The target is a bacterial tautomerase family protein: MPLVRIDLCRGKTAVHRAAIRDGVYRALCATFDVPEDDRFAIVTEHNPEDFSFDRSYLGVERSDDLVVVQLTVSRTRGVAQKKALYAAIAHNLSDEPGLRPDDVLVILAENGREDWSFGRGVASYIP

The starting antibody Fv, with heavy (H:) and light (L:) chains each numbered sequentially, is: VH: QITLKESGPTLVKPTQTLTLTCTVSGFSVSRRAVHWIRQPPGKALEWLGVIYAIGLVYYNAAFMSRLTITKDNSKNQVVLTMNNMDPVDTATYYCARWERGEESKMYWGQGTLVTVSS VL: DIQMTQSPSSLSASVGDRVTITCKASQDIYDTLAWYQQKPGKAPKLLIYDGSFRHTGVPDRFSGSGYGTDFTFTISSLQPEDIATYFCQQLYDDPWTFGQGTKLEIK

Co-folded model of the target and the binder:
């Protein structure tokens, strides 16, 4: 089950933010084989002065519409699936809510089965 | 209930093109990846490729020069096309779906034996 | 590509015997390994996923262990109905790759 964190500048509608969450989740289902009912997402809006980013790092031209997607997942997928995920997120968000691919930044962090507790103080993925 | 079913010719002559169709139900190919896997008689399974929901396709390098995977979202179908068939391509062909969840699952089609001979 | 090396290629054992089959991956696949049983003319049947977890309805005589590159599949007490070919699959990365299989026969 992935944890999704989405960071963007304040000023977008609830419909816009919901489209981003849904598009990220559809990409996870499609490329990481995640069940559709696995949804843990946090969206944080920032004042512009608190949302600092390089507008041209690695030749990618970023605008004030930048969305930062941070994903925490178990270490169970290789390079091919990760490439497919990044492409799927960019595609889905360009379709709805209409983000340019240059404004979609994805960071993937991997952990082990032992690193998840979904409540009650138990290691949920350890038998 | 999730099902996958392969359909197409069971006999193909050398050099001909094979076209197989995987028809799925219980899920949408517009939202889920579908894999093609084959098994020559008495030999190991061989992964051929995958089509992802957004239409991205990844092929096994050993077959990519003669292999095409496409889909039709409206028919809920995935199509395998393999050019220039040879007797060594005689195999049972499967389509399959993987789900990684609390209990991970692999869903296989029933398979279709394709014989390549003159 | 991640190569899966399975051994032995065939095995003959008596009812009640402990049977062990191994798979080695050419690189770290963590726990992303499945074990299958396949009977003639049938699609593979998933027995073990994520290296060690029995799929629903699989008898407890079947088990898997391992992490990283070295994986073991065990039948603790062989039964007559266990005659089949067994093989591993890594699901870590595309292309998916499979062990060569172990044909299991009863003496």
């Amino acid at each position: 089950m992935p944890l999704v964190r989405i960071d963007l500048c304040r000023g977008k509608t609830a419909v816009h933010r919901a489209a981003i969450r849904d598009g990220v989740y559809r990409a996870l289902c499609a490329t990481f084989d995640v069940p559709e009912d696995d949804r843990f997402a946090i969206v944080t809006e920032h004042n512009p002065e608190d949302f600092s980013f390089d507008r041209s790092y690695l030749g990618v031209e970023r605008s004030d519409d930048l969305v930062v997607v941070q994903l925490t997942v178990s270490r169970t997928r290789g390079v091919a699936q990760k490439k497919a995920l990044y492409a799927a997120i960019a595609h889905n968000l360009s379709d709805e809510p209409g983000l340019r691919p240059d404004d979609v930044l994805v960071i993937l962090a991997e952990n082990g089965r032992e690193d998840w507790s979904f409540g009650r103080g138990v290691a949920s993925y350890i038998p | 209930q999730i099902t996958l079913k392969e359909s197409g010719p069971t006999l193909v002559k050398p050099t001909q093109t094979l076209t197989l169709t995987c028809t799925v139900s219980g899920f949408s190919v517009s939202r889920r990846a579908v894999h093609w896997i084959r098994q020559p008689p008495g030999k190991a399974l061989e992964w051929l490729g995958v089509i992802y929901a957004i239409g991205l396709v990844y092929y096994n390098a050993a077959f990519m020069s003669r292999l095409t995977i496409t889909k039709d979202n409206s028919k809920n179908q995935v199509v395998l096309t393999m050019n220039n068939m040879d007797p060594v391509d005689t195999a049972t062909y499967y389509c399959a779906r993987w789900e990684r969840g609390e209990e991970s699952k692999m869903y296989w089609g029933q398979g279709t034996l394709v014989t390549v001979s003159s | 590509d991640i190569q899966m090396t399975q051994s032995p290629s065939s095995l003959s054992a008596s009812v009640g015997d402990r049977v062990t089959i191994t798979c080695k991956a050419s690189q770290d696949i963590y726990d992303t390994l499945a074990w299958y049983q396949q009977k003639p003319g049938k699609a593979p049947k998933l027995l073990i996923y994520d290296g060690s977890f029995r799929h629903t309805g699989v008898p407890d005589r079947f088990s898997g262990s391992g992490y990283g590159t070295d994986f073991t599949f065990t039948i603790s007490s062989l039964q007559p109905e266990d005659i089949a070919t067994y093989f591993c699959q890594q699901l870590y990365d595309d292309p998916w790759t499979f062990g060569q299989g172990t044909k299991l026969e009863i003496k």

Every structure and binding outcome here is computed rather than measured.

## Trial 1: L:Tyr30Trp

L:Tyr30, in CDR-L1, rests against target Arg75. Is the L:Tyr30Trp variant likely to gain or lose affinity?

It is predicted to lose a great deal, and no reliable binding pose emerges. The larger indole may not fit where tyrosine lies against the arginine. The starting design remains the baseline.

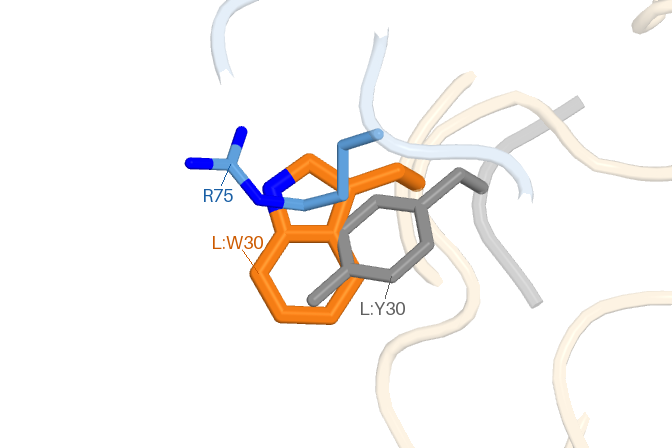
L:Tyr30Trp beside target Arg75, with the old side chain gray, the new one orange and the target blue. Each close-up shows one of several predicted models, with close polar atoms joined by dashes; the discussion ignores those that don't recur across predictions.

## Trial 2: H:Arg31Ile

H:Arg31, in CDR-H1, forms a salt bridge with target Glu36 and lies near the like charge of target Arg26. Does H:Arg31Ile favour binding or disfavour it?

The prediction disfavours it and leaves the pose uncertain. A branched hydrocarbon probably suits these charged surroundings less well than a long, polar side chain.

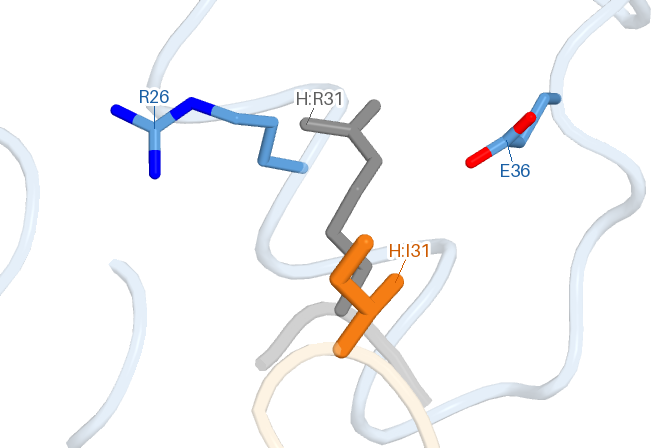
H:Arg31Ile with target Arg26 and Glu36.

## Trial 3: H:Arg31Tyr, L:Tyr30Trp, L:Tyr92Gln

L:Tyr92, in CDR-L3, lies along target Thr76, Arg77 and Gly78, sharing a backbone hydrogen bond with the glycine. Is binding preserved when L:Tyr92Gln joins H:Arg31Tyr and L:Tyr30Trp, at the two sites just tried?

No, predicted binding is greatly reduced, with no dependable pose. L:Tyr30Trp was very costly alone and could suffice, so the other substitutions cannot be judged separately.

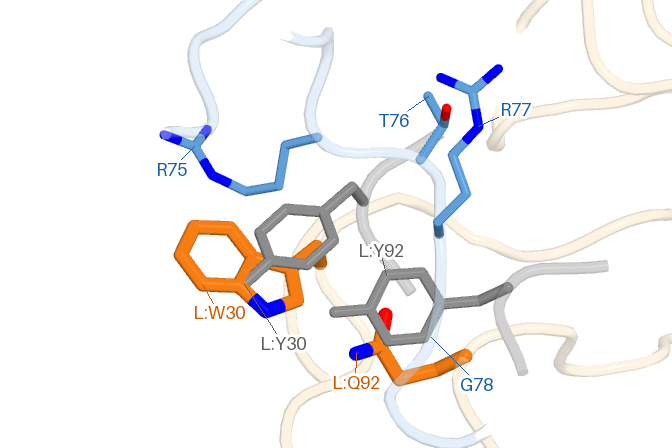
L:Tyr92Gln and L:Tyr30Trp with target Arg75, Thr76, Arg77 and Gly78.

## Trial 4: H:Arg31Leu, H:Arg100Gln, L:Asp93Glu

H:Arg31 pairs with target Glu36, while H:Arg100 in CDR-H3 meets target Asp33, Thr76 and Arg77. L:Asp93 in CDR-L3 hydrogen-bonds to the backbone of target Val79 and Ala80. Are H:Arg31Leu, H:Arg100Gln and L:Asp93Glu together likely to raise or lower affinity?

They are expected to lower it sharply. The antibody cannot be placed with confidence, and this trial alone cannot say which substitution is responsible.

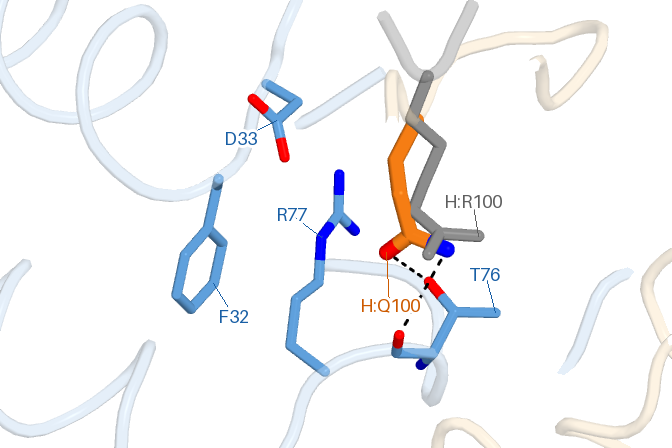
H:Arg100Gln with target Phe32, Asp33, Thr76 and Arg77.

## Trial 5: H:Tyr52Val

H:Tyr52, in CDR-H2, packs against the target's helical residues Thr31 and Ala84. Does H:Tyr52Val favour binding or disfavour it?

It strongly disfavours modelled binding, and no clear pose remains. Valine is probably too short to span the two residues that the ring reaches.

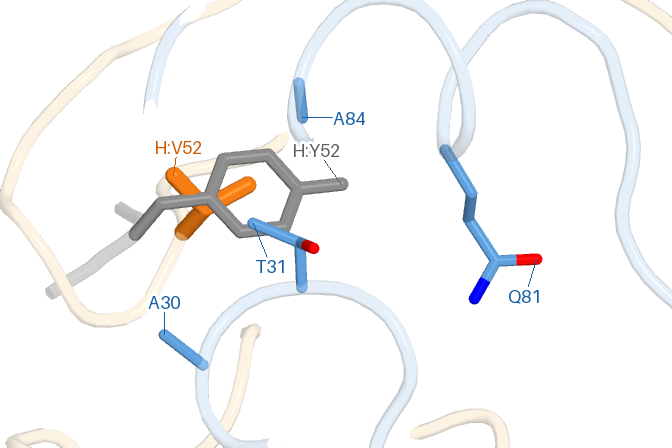
H:Tyr52Val with target Ala30, Thr31, Gln81 and Ala84.

## Trial 6: H:Tyr52Phe, L:Asp31Tyr, L:Phe53Asp

H:Tyr52 spans target Thr31 and Ala84. L:Asp31 in CDR-L1 forms a salt bridge with target Arg113, and L:Phe53 in CDR-L2 covers that arginine and target Pro127. Is binding preserved with H:Tyr52Phe, L:Asp31Tyr and L:Phe53Asp?

No, it is predicted to fall steeply, with no trustworthy pose. A hydroxyl, a salt bridge and an aromatic contact disappear together, and any of them might matter.

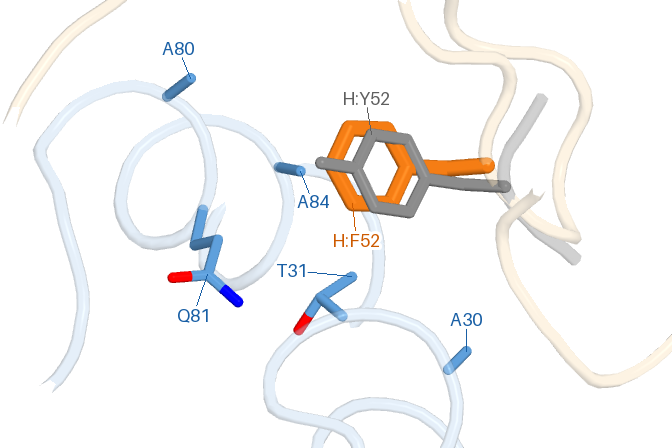
H:Tyr52Phe with target Ala30, Thr31, Ala80, Gln81 and Ala84.

## Trial 7: L:Asp31Glu

The baseline is still the starting design, where L:Asp31 pairs with target Arg113. Is the L:Asp31Glu variant likely to gain or lose affinity?

It is predicted to gain, and becomes the baseline. L:Glu31 packs against target Thr76, and L:Tyr67 now meets target Arg113, although both L:Glu31 and L:Asp50 lack the earlier salt bridges to that arginine. The extra methylene may allow packing that outweighs the lost charge pairs.

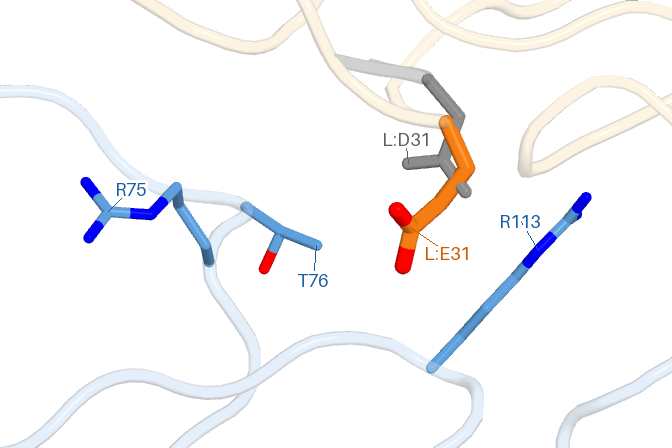
L:Asp31Glu with target Arg75, Thr76 and Arg113.

## Trial 8: L:Asp93Glu

In this baseline, L:Asp93 touches target Gly78 and hydrogen-bonds to the backbone of target Val79. Does L:Asp93Glu favour binding or disfavour it?

Neither, the prediction suggests, so the baseline stands. Glutamate makes the same contacts, implying that either acid serves here. Elsewhere, H:Arg31 loses its salt bridge with target Glu36 at no evident net cost.

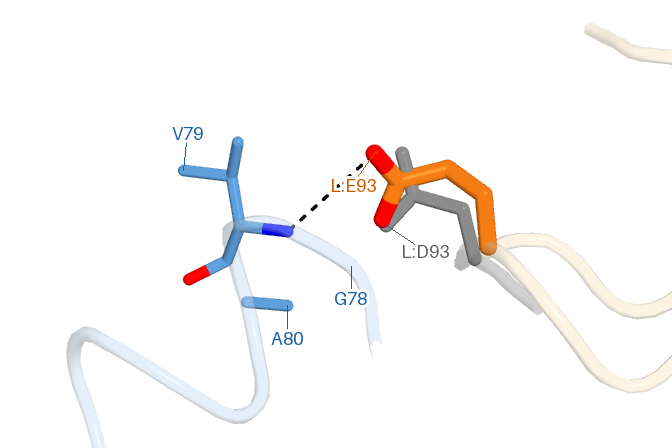
L:Asp93Glu with target Gly78, Val79 and Ala80.

## Trial 9: H:Arg100Gln

H:Arg100 shares a backbone hydrogen bond with target Asp33, packs against and hydrogen-bonds to target Thr76, and lies near the positive target Arg77. Is binding preserved with H:Arg100Gln alone?

No, computed binding is much reduced, and the pose is unresolved. Any relief from charge repulsion seems to count for less than arginine's reach and hydrogen bonding.

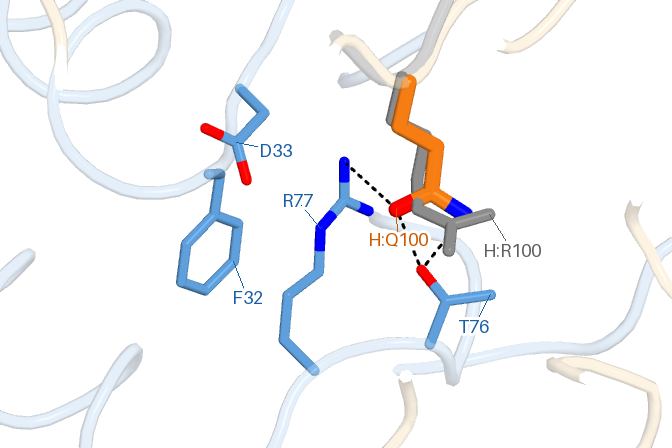
H:Arg100Gln among target Phe32, Asp33, Thr76 and Arg77.

## Trial 10: H:Arg100Lys

H:Arg100Lys puts another positive side chain where arginine meets target Asp33 and Thr76. Is it likely to gain or lose affinity?

It is expected to lose affinity. Lysine keeps the backbone bond and packs against target Thr76 and Arg77, but makes no hydrogen bond to the threonine. Its charge also lies near target Arg113, which loses contact with L:Tyr67. Charge alone apparently cannot replace the guanidinium group.

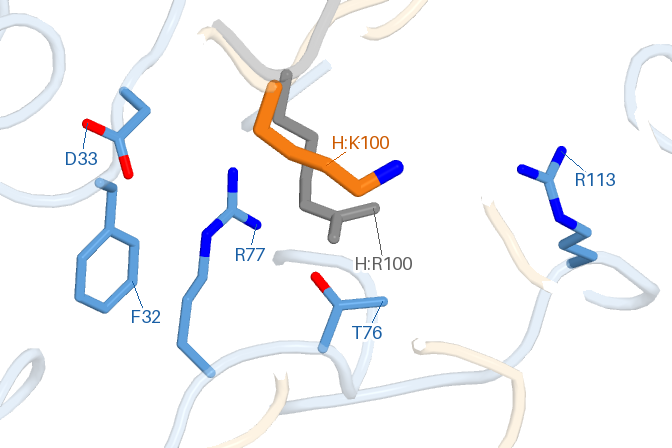
H:Arg100Lys with target Asp33, Thr76, Arg77 and Arg113.

## Trial 11: H:Arg100Glu

H:Arg100Glu reverses the charge of the residue that touches target Thr76 and neighbours target Arg77. Does it favour binding or disfavour it?

It heavily disfavours predicted binding, leaving no credible pose. An acid might seem a natural partner for target Arg77, but glutamate probably lacks the length and hydrogen-bond donors that this site uses. H:Arg100 stays.

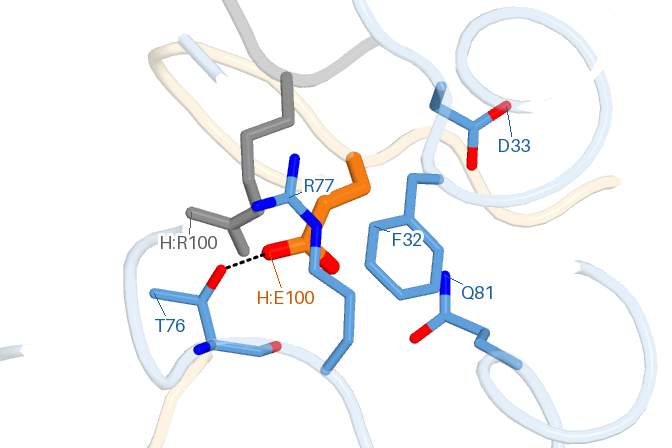
H:Arg100Glu with target Asp33, Thr76, Arg77 and Gln81.

## Trial 12: L:Asp94Ser

L:Asp94, in CDR-L3, sits against Ala80 in a target helix. Is binding preserved in the L:Asp94Ser variant?

It is preserved and improved in the prediction, and this variant becomes the baseline. Serine only grazes target Ala80, so no new contact explains the gain. Removing a carboxylate from beside a nonpolar methyl group may lower the cost of shedding water.

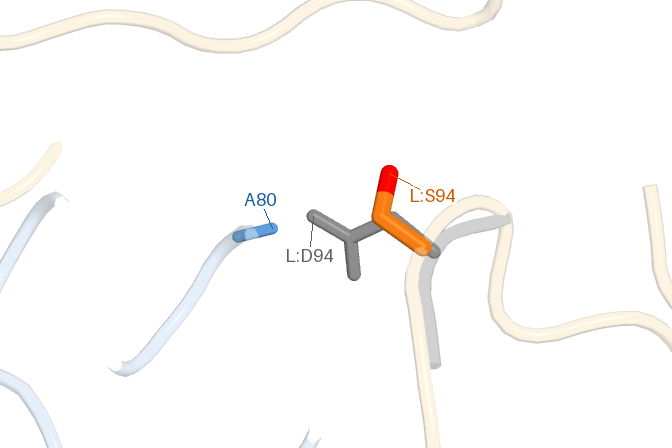
L:Asp94Ser with target Ala80.

## Trial 13: L:Asp93Glu

With L:Ser94 beside it, L:Asp93 touches target Gly78 and hydrogen-bonds to the backbone of target Val79 and Ala80. Is L:Asp93Glu likely to gain or lose affinity in this setting?

Likely neither; predicted affinity holds, and the baseline is unchanged. Glutamate keeps these contacts and adds packing against target Val79, again suggesting that the site accepts either length.

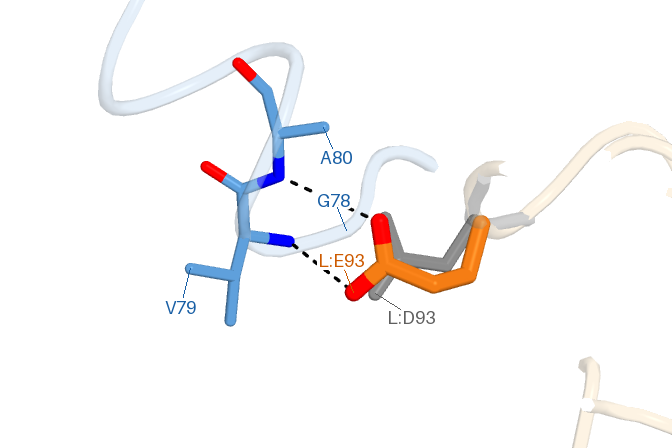
L:Asp93Glu beside target Gly78, Val79 and Ala80.

## Trial 14: H:Tyr58Leu, L:Ser52Ile, L:Asp93Glu

H:Tyr58 in CDR-H2 packs against target Ala80 and hydrogen-bonds to its backbone. L:Ser52 in CDR-L2 just brushes target Pro127, and L:Asp93 meets target Gly78 through Ala80. Do H:Tyr58Leu, L:Ser52Ile and L:Asp93Glu together favour binding or disfavour it?

They favour it in the model, and all three enter the baseline. L:Ile52 packs against target Arg113 and Pro127, and L:Asp50 gains a backbone hydrogen bond to that arginine. H:Leu58 scarcely reaches target Ala80, while L:Glu93 keeps the aspartate's contacts. The isoleucine's added nonpolar surface is a plausible contributor, but only L:Asp93Glu has been tried alone, and it was neutral.

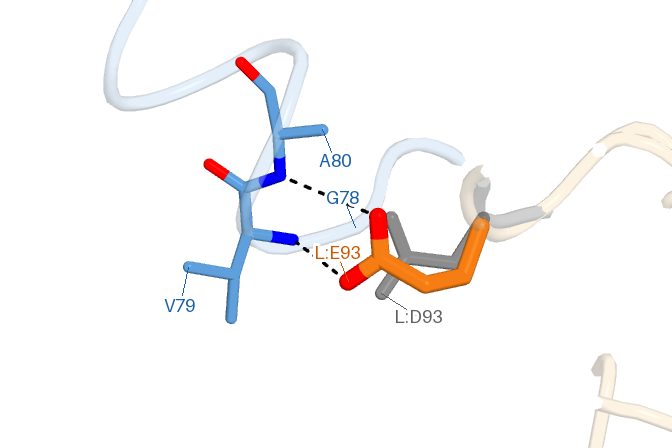
L:Asp93Glu with target Gly78, Val79 and Ala80.

## Trial 15: L:Ser94Thr

L:Ser94 makes only glancing contact with target Ala80. Is binding preserved in the L:Ser94Thr variant?

No, it is predicted to be reduced, so serine stays. Threonine also hardly touches the alanine, but contacts shift elsewhere. L:Trp96 leaves target Gln81, and H:Trp98 takes over from H:Arg100 in packing against target Asp33. H:Arg100 also trades its hydrogen bond to the backbone of target Thr76 for packing. The added methyl may nudge the neighbouring loops out of position.

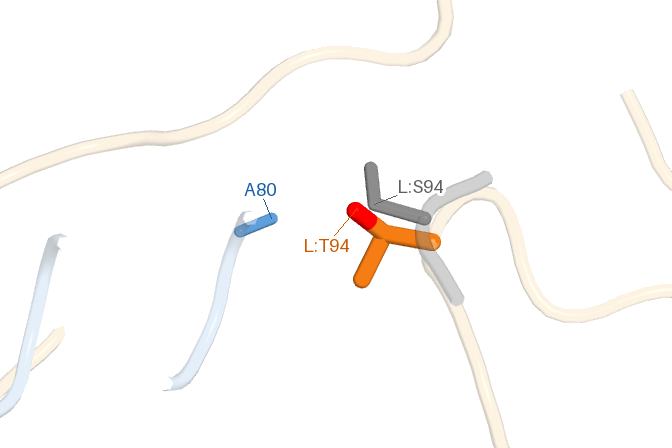
L:Ser94Thr with target Ala80.

## The resulting design

Which design comes out best overall?

The trial 14 variant does, with predicted binding far better than the start and a confidently modelled interface. It carries H:Tyr58Leu, L:Asp31Glu, L:Ser52Ile, L:Asp93Glu and L:Asp94Ser.

Its sequence is: VH: QITLKESGPTLVKPTQTLTLTCTVSGFSVSRRAVHWIRQPPGKALEWLGVIYAIGLVLYNAAFMSRLTITKDNSKNQVVLTMNNMDPVDTATYYCARWERGEESKMYWGQGTLVTVSS VL: DIQMTQSPSSLSASVGDRVTITCKASQDIYETLAWYQQKPGKAPKLLIYDGIFRHTGVPDRFSGSGYGTDFTFTISSLQPEDIATYFCQQLYESPWTFGQGTKLEIK

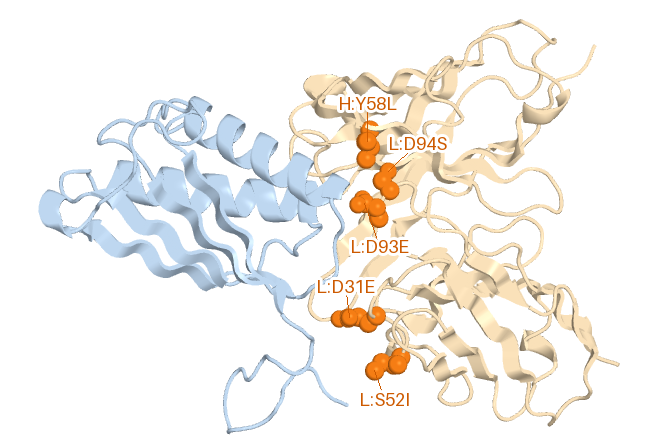
The final complex, with the target pale blue, the binder pale orange and side chains that differ from the start as orange spheres.

What does this target want from a binder?

The predictions favour close contact with the target loop from Arg75 to Gly78. H:Arg100 links it to target Asp33, while L:Tyr30, L:Glu31 and L:Tyr92 line it, though the last was never varied alone. Against the target's helices, they favour a large ring at H:52, arginine over isoleucine at H:31, either acid at L:93 and a small, neutral serine at L:94. Nonpolar side chains at L:52 and L:53 appear to suit target Pro127, on evidence from combined substitutions only.

The predictions argue against replacing H:Arg100, even with lysine, shrinking H:Tyr52 to valine, enlarging L:Tyr30 to tryptophan, or placing aspartate or threonine at L:94. Fit and hydrogen bonding seem better guides than simple charge matching, since the best modelled interface has no salt bridge and tolerates arginines near the target's own.